Substitutions in a minibinder against a Triparma Double Cache domain-containing protein

Target sequence: MMSSMTLARPFENDLPSSVISPTFMIRGGSYDDSNDSNGWGASPPPPTPPATDPRVLITEALVRSAVSLLLLEGSSCYPTLRSSQKFRPQSDVYVFIYDLNGTVLFNAGSPSKEGHNTRGLTDTSGFAFHDALITAAETKLGEKWVKYDWPKPGESEASRKWTFAKTVEIDGIEAVVMIGFYE

Starting binder: SDFFDDFLDRIIADLKKNGDIIEADDESEFEDFDDNFVYFKFKGNYYRVDIKAFVKAAKKVVSQ

A model of the two together, with the target as the first chain:
């Protein structure tokens, strides 16, 4: 009895672990040639992950937990963010933090990047995702999802990553705190 | 992926304890899909849960 449902069903892309499927959000409701260019001056809206995906909801909850801890303890909680099973359960899930100028304040996945500035740096497709993540501070709720290509720790090839960013004040400095997961 | 599995195990356990989740062994047991619900397959079972209940459980589990 599934024939009348949407083009992409939630279970069609399910793996032993939950998997985000952007296809559910980008169903073939458009047969338009992508060359349609859209009207003059239109920019496509930024992609967002499916709001009902378990991985999206868990990641949001985890970032909010990190925000609460940062508000309570300031940078004193960095060792917890770096090594706690909660915030580093596996090599490719980790917390990272930028100040609003693009300086990496903390990065459990790539500690050697701490202190470096990310302004204007792009992924392999030319997308300045670091800058996009920082714009979470310009949103009404102070939070934003960004999709980009980034290597998993220990790998040289980029994989598609979804990252949730939320603003937080740390030791008197406005910052964005992030956790992401790979498709 | 294993990271989500551990959280999902714990979230499902909490939802079952509270009676907030529907488990099925076949996807055809769910009729129309509704954006107010989270649907997912996990360890051979199919689940449907109100999104607000899922978020509440996730927040609780993450805080432990």

All structures and binding effects described here are computed predictions, not measurements.

1. How do binder substitutions Phe4 to Met, Phe37 to Ile and Lys41 to Met alter recognition of the target? Result: Predicted recognition worsens. Phe4 lies against target Arg55, Ile58 and Phe181, whereas Met4 retains only Ile58. Position 41 also loses target Phe11. Reduced nonpolar contact may be the cost, and the starting design remains the parent.

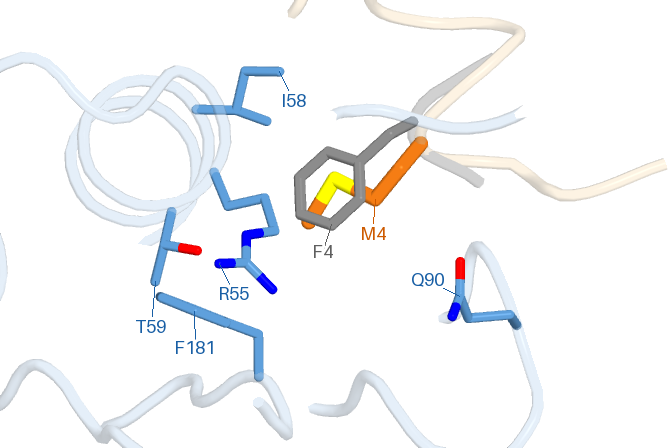
Phe4 to Met beside target Arg55, Ile58 and Phe181, with the old side chain gray, the new one orange and target residues blue. The close-ups each come from a single predicted structure, whose polar contacts are dashed; some don't hold up in repeat predictions, and the text doesn't count them.

2. What happens to affinity with Phe7 to Gln, Asp32 to Asn and Asn45 to Leu? Result: Predicted affinity rises. In the first helix, Gln7 keeps target Ile58 but gives up Leu62, while positions 32 and 45 make no lasting contact. The binder shifts, and its Asp2 gains a hydrogen bond to target Gln90. No single substitution can be credited; all three pass into the new parent.

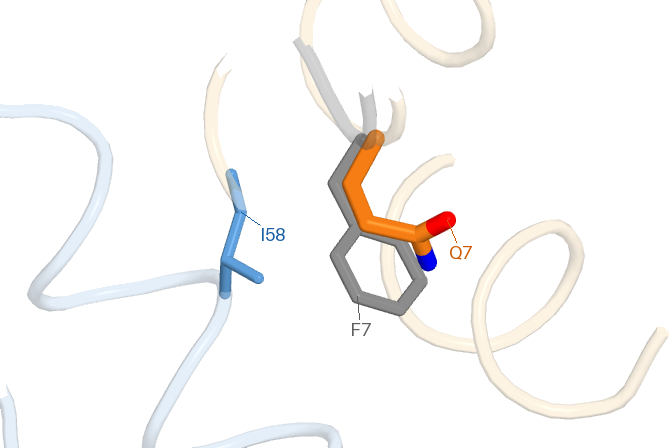
Phe7 to Gln beside target Ile58, with the old binder overlaid on the new pose.

3. Should Ile22 to Leu, Glu31 to Lys and Val62 to Ala keep, gain or lose binding? Result: A large loss is likely. Ala62 still meets target Ala61 and gains backbone hydrogen bonds to Ser65 and Lys86, but leaves Leu62. Positions 22 and 31 stay off the interface, so the contacts hardly explain so large a drop.

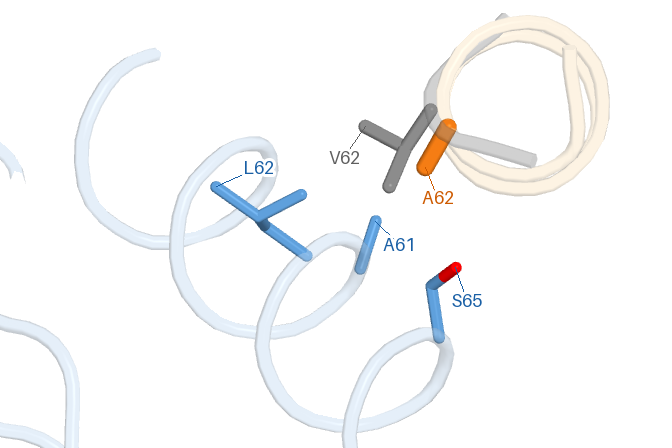
Val62 to Ala near target Ala61, Leu62 and Ser65, with the old binder overlaid on the new pose.

4. How does recognition respond to Phe3 to Tyr, Leu45 to Ile and Val62 to Ala? Result: Modelled recognition worsens. Tyr3 preserves the contacts of Phe3 with target Ile58, Leu62, Pro89, Gln90 and Val93, while Ala62 again leaves target Leu62. The added hydroxyl may suit this largely nonpolar pocket poorly, though its effect is not isolated.

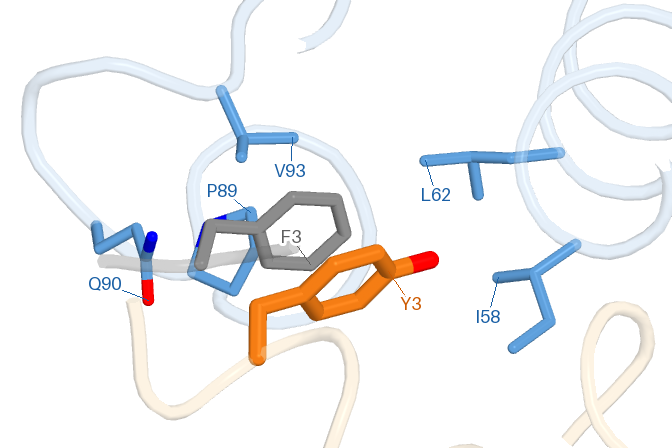
Phe3 to Tyr among target Ile58, Leu62, Pro89, Gln90 and Val93.

5. Where does affinity go with Ser1 to Asp, Gln7 to Tyr and Leu45 to Thr? Result: Predicted affinity falls. Tyr7 reaches target Leu62 as well as Ile58, but the binder shifts and its Asp2 loses the hydrogen bond to target Gln90. Positions 1 and 45 make little or no contact. Restoring a ring at position 7 is evidently no guarantee of improvement.

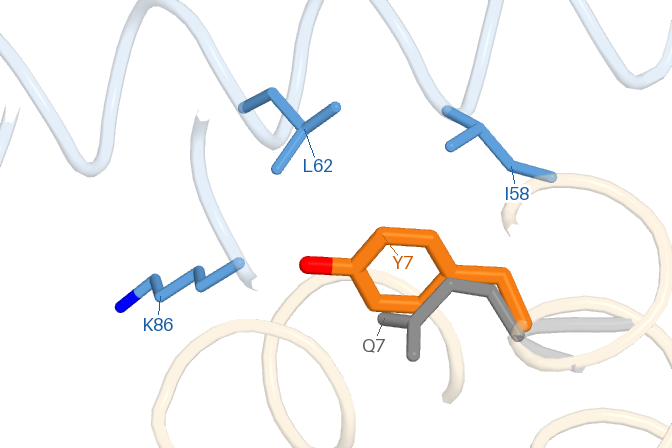
Gln7 to Tyr near target Ile58, Leu62 and Lys86, with the old binder overlaid on the new pose.

6. Would you expect Lys16 to His, Glu23 to Asn and Ile51 to Gln to keep, gain or lose binding? Result: A loss is likely. Of these positions, only Ile51, in the second helix, touches the target in the parent, at Arg27. Gln51 has no stable partner, suggesting that a nonpolar side chain serves better here.

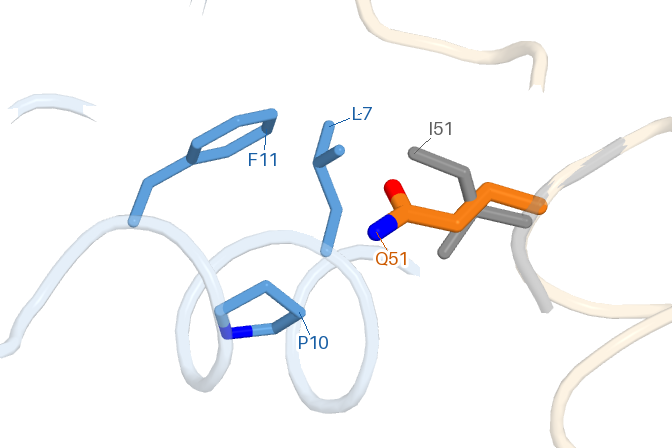
Ile51 to Gln with target Leu7, Pro10 and Phe11, the old binder overlaid on the new pose.

7. How do Gln7 to Trp, Phe37 to Met and Val62 to Phe alter recognition? Result: Predicted recognition worsens sharply. Trp7 trades target Ile58 for Lys86, and Phe62 adds Ile58 and Lys86 to its partners. Meanwhile, binder Phe3 loses target Leu62 and binder Asp2 loses its bond to Gln90. The bulky rings may crowd the first helix out of position.

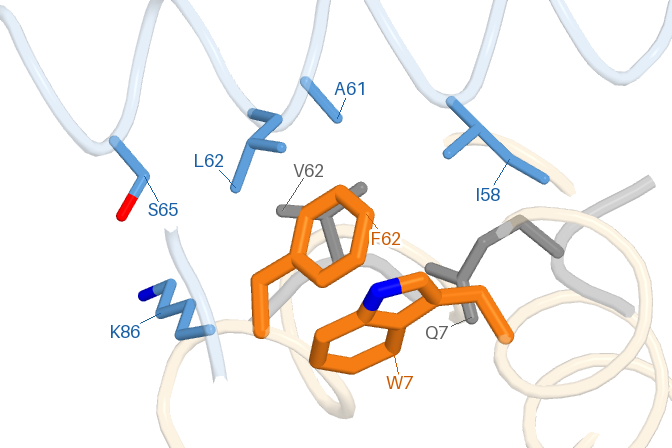
Val62 to Phe and Gln7 to Trp around target Ile58, Ala61, Leu62, Ser65 and Lys86.

8. What happens to affinity with Phe3 to His, Tyr39 to Met and Ala58 to Leu? Result: Predicted affinity falls steeply. The variant has no reliable placement, so its contacts cannot be read. In the parent, positions 39 and 58 only graze the target while Phe3 fills a pocket, making the more polar histidine a plausible culprit.

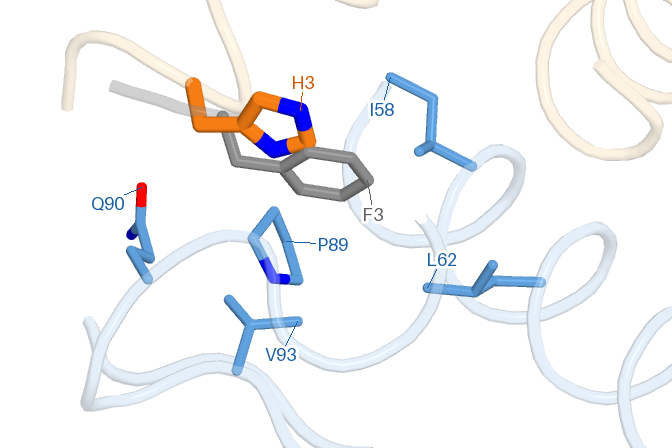
Phe3 to His among target Ile58, Leu62, Pro89, Gln90 and Val93, with the variant overlaid on the parent's pose.

9. Is binding kept, gained or lost with Gln7 to Glu, Glu23 to His and Glu29 to Tyr? Result: A large loss is likely. Again, no trustworthy bound arrangement emerges. Only Gln7 touches the target in the parent, and a charge beside nonpolar target Ile58 could be costly, although the other substitutions may contribute.

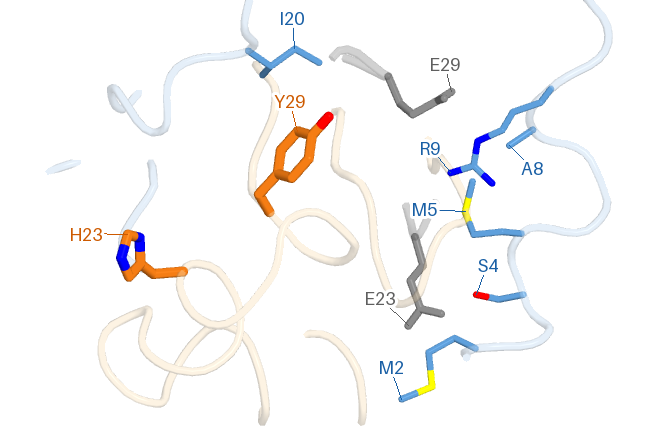
Glu23 to His and Glu29 to Tyr with target Met2, Ser4, Met5, Ala8, Arg9 and Ile20, the variant overlaid on the parent's pose.

10. How does recognition change with Asp2 to Gln, Lys59 to Asp and Val62 to Ala? Result: Predicted recognition improves. Gln2 gives up the hydrogen bond to target Gln90, but position 59, which only brushed target Ala61, now forms a salt bridge with Arg64. Ala62 keeps target Ala61 and Leu62 and adds backbone hydrogen bonds to Ser65 and Lys86. Since Ala62 also appears in two losing variants, the charge reversal is the more tempting explanation. All three carry forward into the new parent.

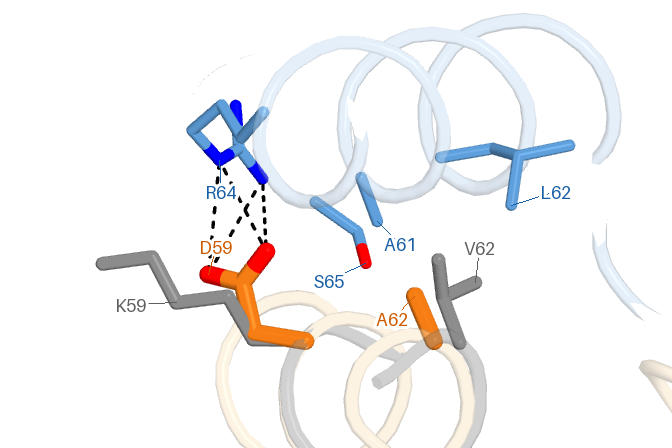
Val62 to Ala and Lys59 to Asp near target Ala61, Leu62, Arg64 and Ser65, with the old binder overlaid on the new pose.

11. What do Leu8 to Ser, Glu27 to Pro and Phe37 to Leu do to affinity? Result: Predicted affinity drops sharply. The binder sits differently: Ser8 leaves target Ile58 for Pro54 and a hydrogen bond to Asp53, and Pro27 loses target Phe11. The new polar bond apparently cannot replace the lost packing.

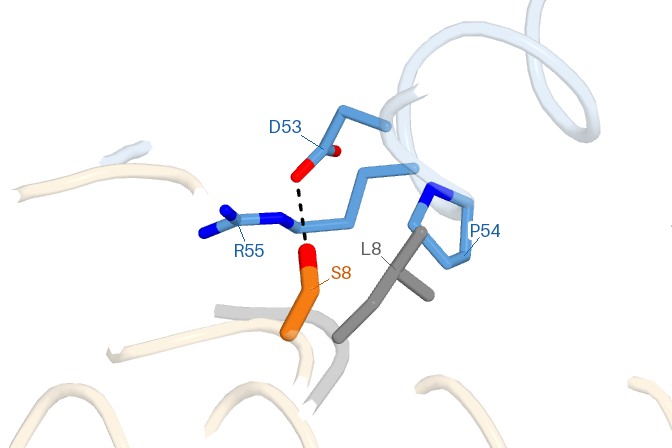
Leu8 to Ser near target Asp53, Pro54 and Arg55, with the old binder overlaid on the new pose.

12. Should we expect Ile11 to Lys, Phe30 to Tyr and Asn32 to Glu to keep, gain or lose binding? Result: A large loss is likely. Ile11 rests on target Ile58, whereas Lys11, in a different binding arrangement, hydrogen-bonds to the backbone of target Thr52. Tyr30 picks up target Asn13. A charge probably fits badly on the first helix's nonpolar face.

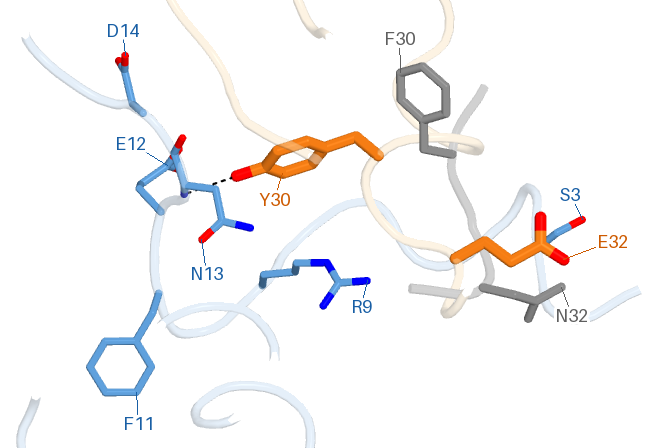
Phe30 to Tyr and Asn32 to Glu near target Phe11, Glu12 and Asn13, with the old binder overlaid on the new pose.

13. How do Phe3 to Pro, Gln7 to Glu and Lys41 to Arg affect recognition? Result: Modelled recognition is much worse. Pro3 only skims target Gln90, losing the pocket contacts and backbone hydrogen bond of Phe3. Glu7 still touches target Ile58, and position 41 remains unengaged. Losing the ring seems the likeliest cause.

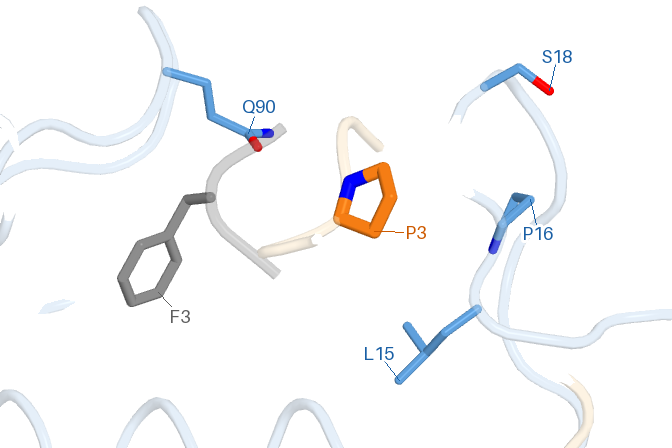
Phe3 to Pro with target Leu15, Pro16, Ser18 and Gln90, the old binder overlaid on the new pose.

14. What happens to affinity with Phe3 to Glu, Phe33 to Val and Phe40 to Leu? Result: Predicted affinity falls steeply. The binder settles differently, with Glu3 out of the pocket and against target Thr52. Val33 keeps target Pro10 but loses Phe11, and Leu40 trades target Pro54 for Ile20. With three rings removed together, blame cannot be divided.

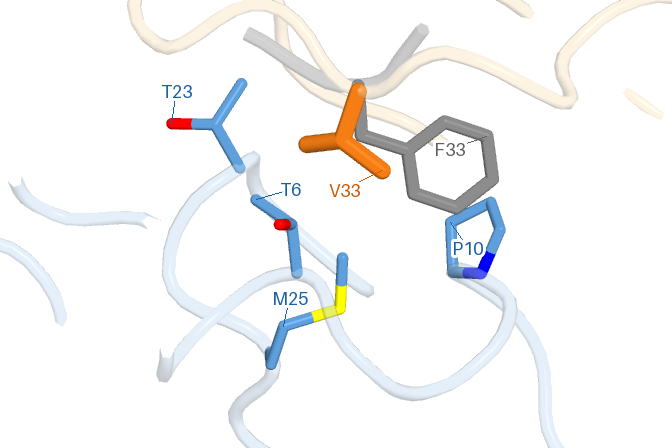
Phe33 to Val near target Thr6, Pro10, Thr23 and Met25, with the old binder overlaid on the new pose.

15. Will Glu31 to Asn, Phe33 to Pro and Phe54 to Tyr keep, gain or lose binding? Result: A large loss is likely. Binder Phe54 spans target Pro54, Leu57 and Ile58, but Tyr54 retains only Leu57. Pro33 loses target Phe11, and binder Val38 and Phe40 slip off target Pro54. The hydroxyl and the missing loop ring may both disturb the packing.

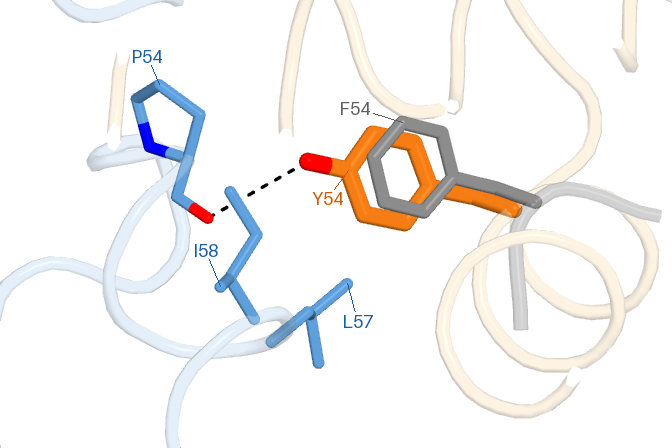
Phe54 to Tyr beside target Pro54, Leu57 and Ile58.

The best design comes from trial 10 and has a confidently modelled interface. It is predicted to bind better than the start and carries Gln2, Gln7, Asn32, Leu45, Asp59 and Ala62.

Final binder: SQFFDDQLDRIIADLKKNGDIIEADDESEFENFDDNFVYFKFKGLYYRVDIKAFVKAADKVASQ

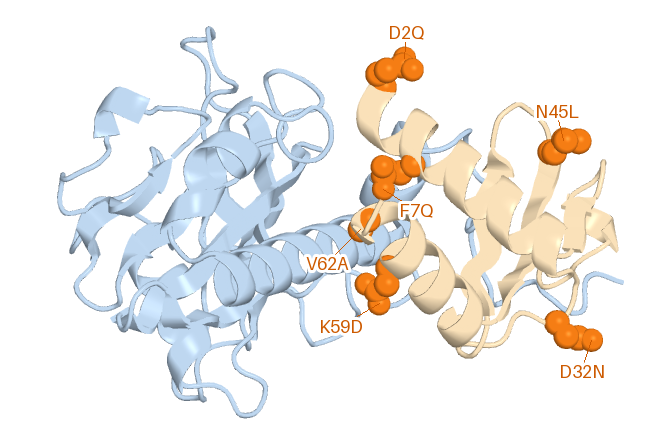
The final complex, with the target pale blue, the binder pale orange and side chains that differ from the start as orange spheres.

What does this target want? Although no substitution is tested alone, the predictions favor a mostly nonpolar interface centred on target Ile58. Binder Phe3 fills the pocket formed with Leu62, Pro89, Gln90 and Val93, while binder Phe4, Leu8 and Ile11 also cover Ile58. Binder Val38, Phe40, Ile51 and Phe54 supply hydrophobic contact around target Pro54 and Leu57, and binder Phe33 meets target Pro10 and Phe11.

At the edges, the predictions favor neutral Gln at binder position 7, an acidic residue at 59 facing target Arg64 and, in that company, a small Ala at 62. They argue against replacing the contacting phenylalanines, even with tyrosine, putting polar or charged residues at 8, 11 or 51, placing glutamate at 7, or adding bulky rings at 7 and 62.